# Shaping a minibinder against an ester cyclase

The target is an ester cyclase from Betaproteobacteria, or possibly one domain of it. The site is a mostly helical surface, with aromatic and aliphatic side chains flanked by polar and charged ones.

Target sequence: MTKGCYFDYMQLHKLYFQGMMRPLLQTKVWKFFMSQIGNHAFMQKFVELLNSASPKLAVELIAPDAVFNSVITGREHTGPSGYLEILAALKAGFPDVRWELQELVGEGNVVAARFNISGTHLGEFQGIKPGGKEVRISAMNLYRLKSGKVVKEFNQFDNLSLLWQIGVYPPME

Starting binder, 65 residues: METSFTFESKEDLAEFFAESLAALESEGNKLAADALREFRRRVLTSGDGVEREPGTDRLTVIFHL

Every structure here is a computed model, and every outcome is a prediction drawn from such models rather than a measurement. Residues belong to the binder unless marked as the target's.

## 1. L31R and F39Y

What happens when helix 2 takes on the more polar L31R and F39Y?

Prediction: The pair is expected to hurt. R31 forms a salt bridge with target E60 and a hydrogen bond to the backbone of target G148, but gives up leucine's contact with target K45. Y39 loses target I37, and the binder shifts. The new polar bonds apparently cannot repay the lost packing.

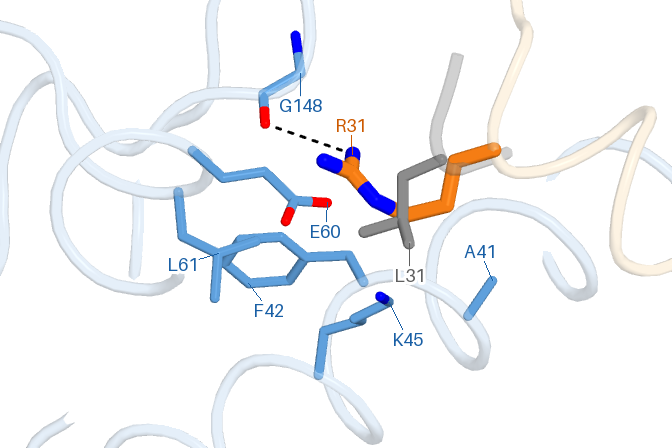
L31R, with the old side chain gray, the new one orange, and target residues including F42, K45, E60 and G148 blue. The close-ups each come from a single predicted structure, whose polar contacts are dashed; the text counts only contacts that most of the models share.

## 2. M1K and L31I

How do M1K in strand 1 and L31I in helix 2 fare?

Prediction: This mutant outperforms the start in silico and becomes the working design. K1 drops methionine's contact with target F32, while I31 keeps target F42 and K45 and adds target A41 and E60. Isoleucine branches nearer the backbone than leucine and may fit this patch better, though neither mutation is tested alone.

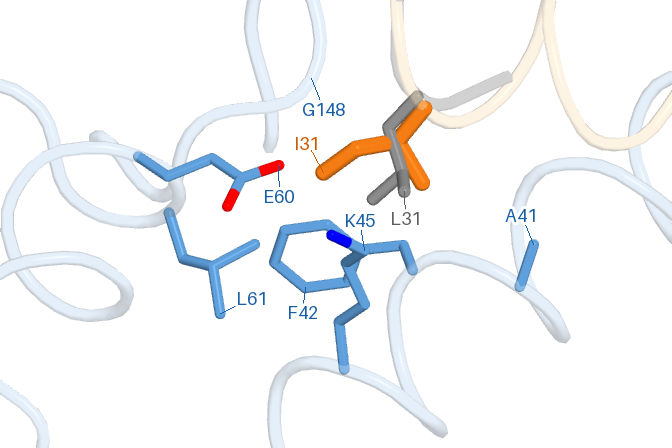
L31I beside target A41, F42, K45 and E60.

## 3. G28Q and I31V

What follows from G28Q in a loop together with I31V?

Prediction: The mutant is far less likely to bind, by the model. No reliable pose emerges, so contacts cannot explain why. Valine may be too short for the patch around target F42, or replacing the flexible glycine near target S147 may strain the loop.

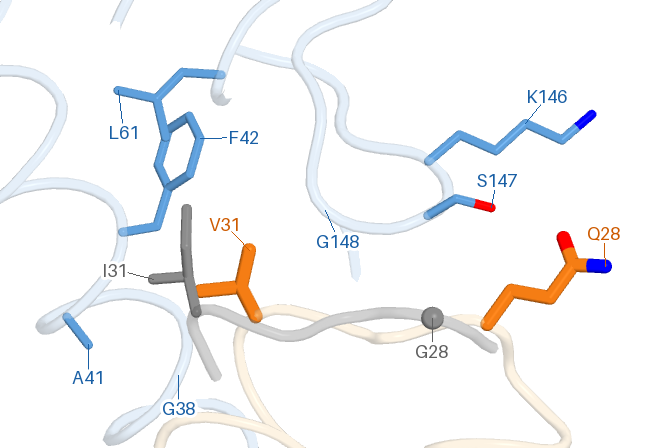
I31V and G28Q with target A41, F42 and S147.

## 4. L13I and F39I

What does isoleucine do in both helices, through L13I and F39I?

Prediction: The pair is predicted to be harmless, but brings no gain and is not kept. I13 loses target W30, and I39 retains target I37 but not target M34. As the binder shifts, S20 and A23 settle against target W30, perhaps offsetting the contacts that strand 1 loses.

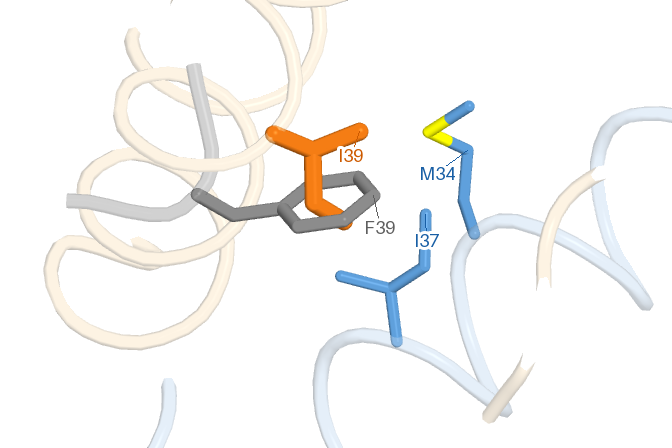
F39I next to target M34 and I37.

## 5. I31L and A35V

How does helix 2 respond to I31L and A35V?

Prediction: The predicted effect is negative. L31 lets go of target A41 and E60. The bulkier V35 rests against target I37, but the binder moves, and F7, L13 and F17 all part from target W30. This fits a preference for isoleucine at 31, although V35 may share the blame.

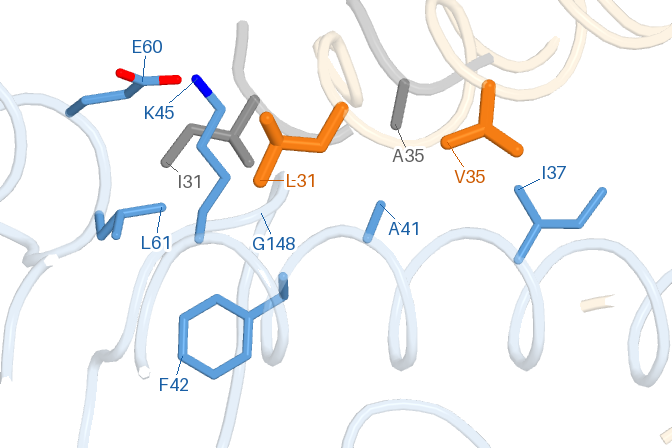
I31L and A35V among target I37, A41, F42 and E60.

## 6. L13R and E27Q

What if L13R and E27Q make helix 1 more positively charged?

Prediction: The mutant underperforms in silico. R13 loses target W30, and Q27 lacks the backbone hydrogen bond to target S147. In the altered pose, F5 leaves target W30 and F33 for target K28 and F32. A charge at 13 may sit poorly beside this aromatic cluster.

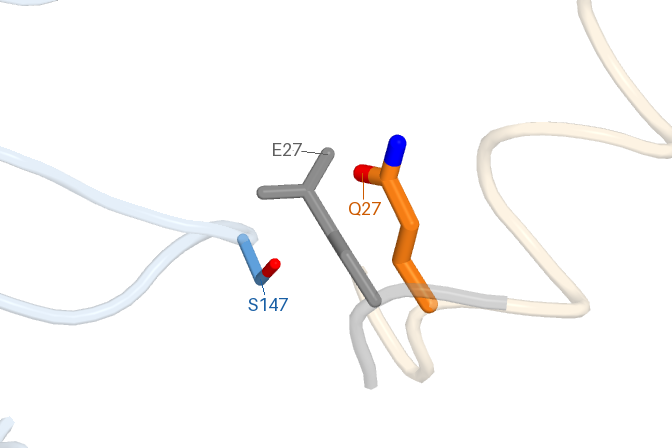
E27Q near target S147.

## 7. A35G and R58M

What comes of A35G in helix 2 and R58M in a loop?

Prediction: Together they are expected to hurt badly. The binder cannot be placed with confidence, and the old contacts offer little explanation: A35 only grazes target I37 and A41, and R58 has no lasting target partner. Glycine may destabilize the helix, or the arginine may support the binder's fold.

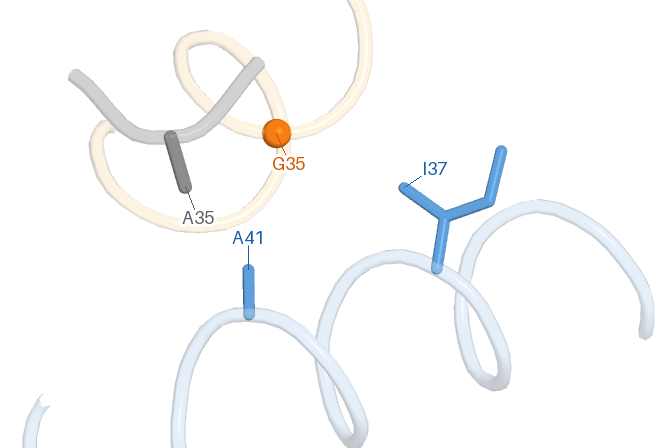
A35G alongside target I37 and A41.

## 8. F16Y and L65F

What is the effect of F16Y in helix 1 and L65F in strand 3?

Prediction: The pair is predicted to be helpful, and both mutations enter the working design. Y16 preserves the ring's packing against target Q26 and W30, reaches target R22 and hydrogen-bonds to target Q26. F65 holds target F33 but loses target Q36. Tyrosine's hydroxyl seems the likelier contributor, since it suits this polar edge, but its effect is not isolated.

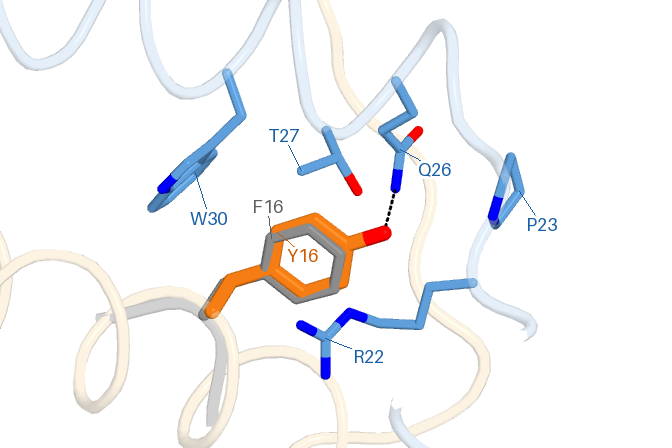
F16Y with target R22, Q26 and W30.

## 9. T6V and E15W

How do the more hydrophobic T6V in strand 1 and E15W in helix 1 perform?

Prediction: The predicted effect is about neutral, and neither is kept. V6 still bonds to target Q26 through the backbone, which needs no threonine hydroxyl. W15 finds no stable partner where glutamate only brushed target R22. Elsewhere, E19 loses its salt bridge to target R22, and F63 trades target I37 for target W30.

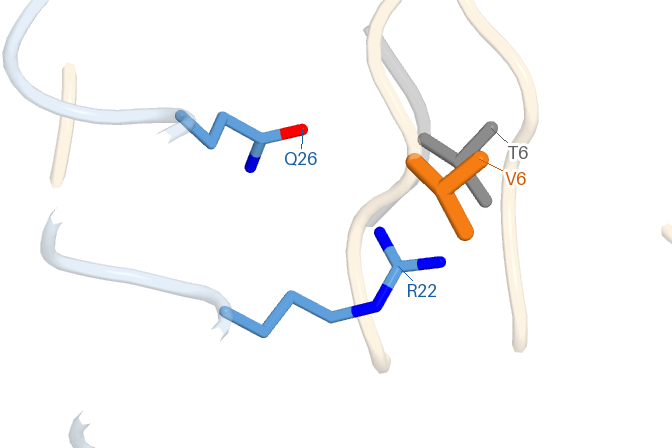
T6V beside target R22 and Q26.

## 10. A32S and F65Q

What about the polar substitutions A32S in helix 2 and F65Q in strand 3?

Prediction: The mutant is about as likely to bind, by the model, and the working design stands. S32, like alanine, only skims target G38. Q65 still lies against target F33, suggesting that this terminal position does not need a ring.

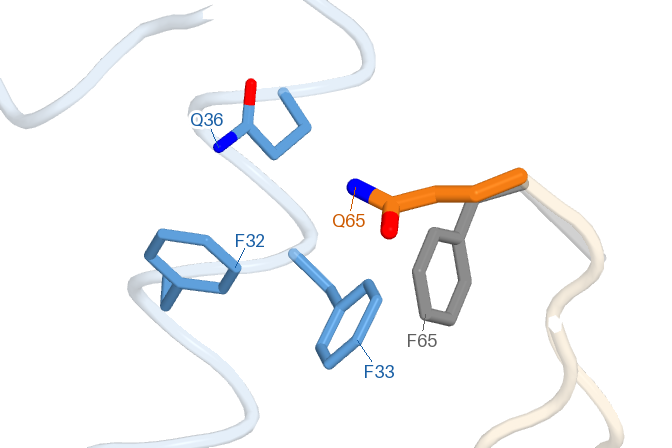
F65Q near target F32, F33 and Q36.

## 11. E15D and F39L

What happens when E15D and F39L shrink a side chain in each helix?

Prediction: The predicted effect is positive, and both are carried forward. D15 remains at the fringe of target R22, and L39 meets target M34 and I37 just as phenylalanine does. F63 moves from target I37 to target W30, but it also does so in mutant 9, so the contacts leave the gain largely unexplained.

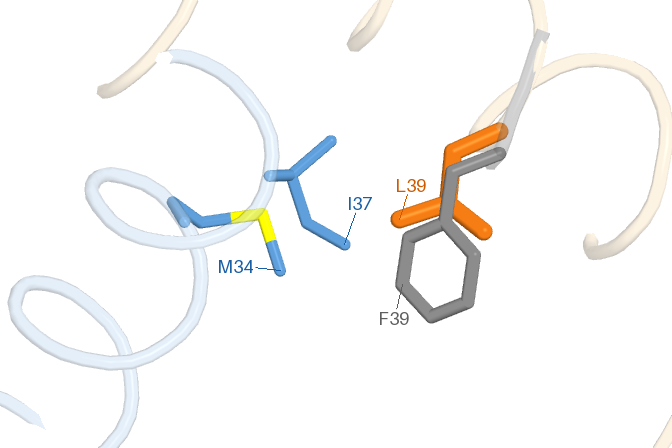
F39L with target M34 and I37.

## 12. Y16F and I31D

How does the design take Y16F, which removes a hydroxyl, and I31D, which adds an acid?

Prediction: The combination is predicted to be very harmful, and no dependable pose results. F16 cannot supply tyrosine's hydrogen bond to target Q26. Aspartate would put a negative charge beside the hydrophobic target F42 and acidic target E60, a plausible further penalty.

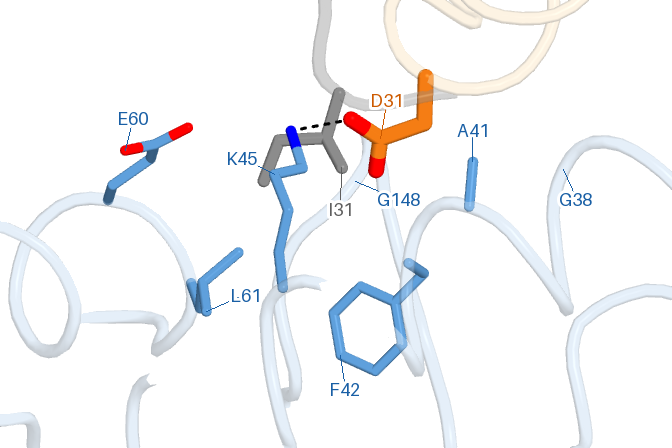
I31D amid target A41, F42, K45 and E60.

## 13. F5Y and Y16F

What if F5Y and Y16F move a hydroxyl from helix 1 to strand 1?

Prediction: This mutant underperforms by a wide margin in silico. Y5 touches only target L24 and V29, losing target Q26, W30 and F33. F16 leaves target R22 and Q26 for more hydrophobic neighbours, while the displaced binder loses the T6 bond to target Q26. The hydroxyl's location appears to matter, though either mutation could drive the shift.

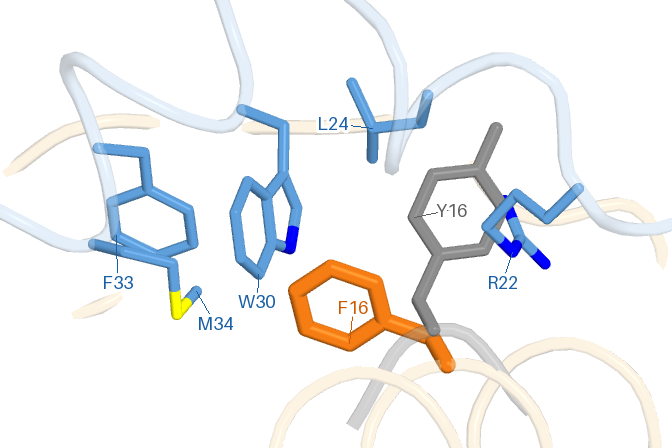
Y16F with target R22, L24, W30, F33 and M34, the earlier binder overlaid on the mutant's pose.

## 14. F7M and E27V

Where do F7M in strand 1 and E27V in helix 1 lead?

Prediction: The predicted effect is strongly negative. With no trustworthy pose, the reasons are tentative. Methionine removes a ring that lies against target W30, and valine, a poor helix former, may disturb the backbone that bonds to target S147.

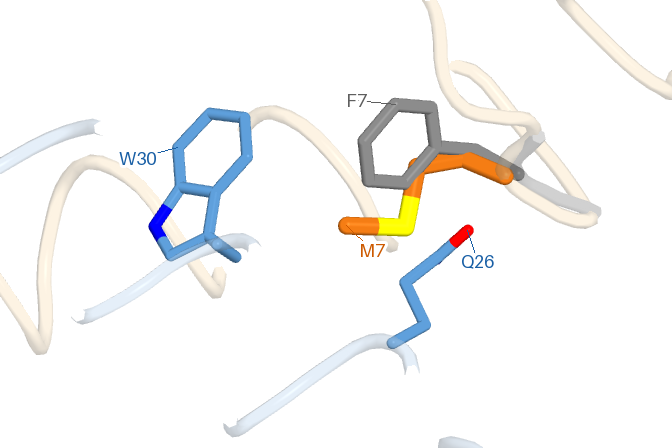
F7M near target Q26 and W30, the mutant overlaid on the working design's pose.

## 15. F5P and A35G

What do F5P and A35G, which both alter backbone flexibility, bring?

Prediction: The mutant is less likely to bind, by the model. P5 keeps target Q26 and V29 but no longer reaches target W30 and F33, a probable cost. G35 stays marginal to target I37 and A41. Since a pose survives here, A35G alone may not account for mutant 7.

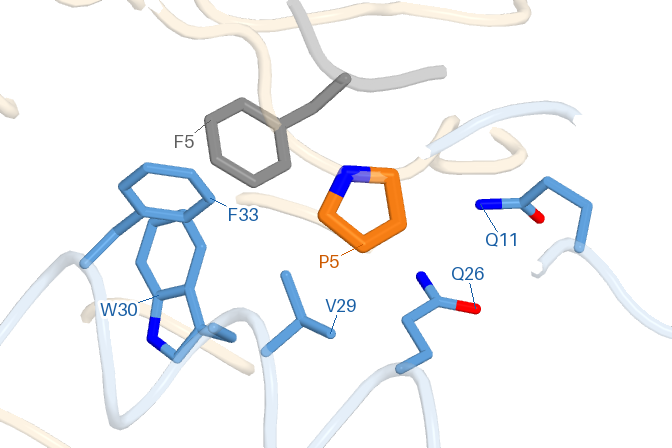
F5P beside target Q26, V29, W30 and F33.

## 16. Y16D and E27Y

How does helix 1 fare with Y16D and E27Y?

Prediction: These mutations are expected to hurt greatly, and the binder's placement becomes uncertain. Although aspartate might pair with target R22, it removes the ring that covers target Q26 and W30. A bulky tyrosine near target S147 may add to the damage.

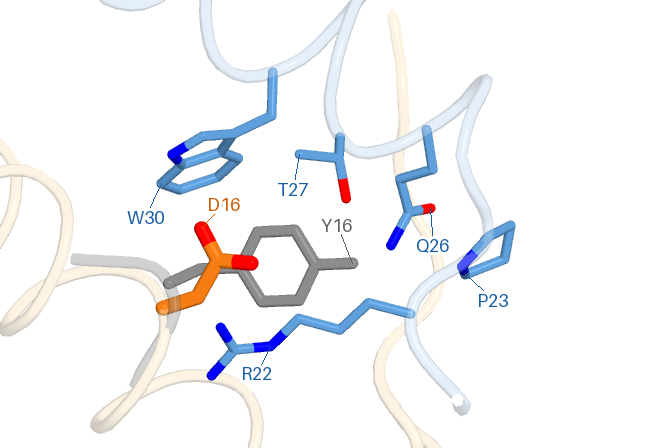
Y16D near target R22, Q26 and W30, the mutant superimposed on the working design's pose.

## What does this target want from a binder?

The best design is mutant 11, which carries M1K, E15D, F16Y, L31I, F39L and L65F. It far outperforms the start in silico, and its interface is modelled with confidence.

Final sequence: KETSFTFESKEDLADYFAESLAALESEGNKIAADALRELRRRVLTSGDGVEREPGTDRLTVIFHF

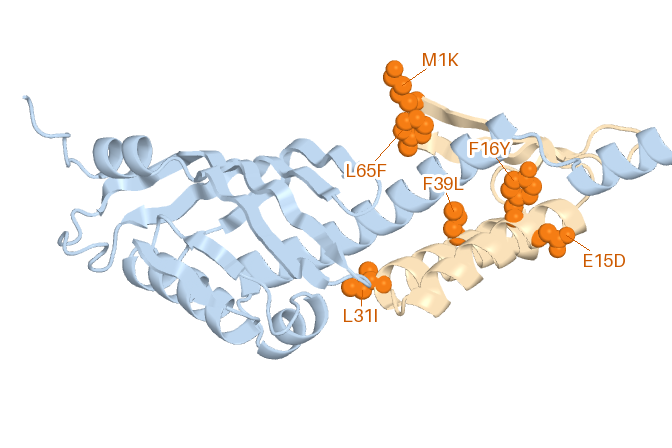
The final complex, with the target pale blue, the binder pale orange and side chains that differ from the start as orange spheres.

The predictions favor a hydrophobic, largely aromatic cluster around target W30 and F33, built from F5, F7, L13, Y16, F17 and F63. Along helix 2, they favor medium-sized aliphatic side chains: I31 against target A41 and F42, and L36 and L39 against target M34 and I37. Polar bonds complete the modelled interface, linking T6 and Y16 to target Q26, E19 to target R22, S20 to target W30 and E27 to target S147.

Positions 6, 15, 32 and 65 appear tolerant. Because mutations come in pairs, individual warnings are inferences, but the predictions disfavor charge at 13, 16 or 31, replacing F5, F7 or E27, and glycine at 35. They also give little reason to pursue a new contact at the expense of packing around target W30.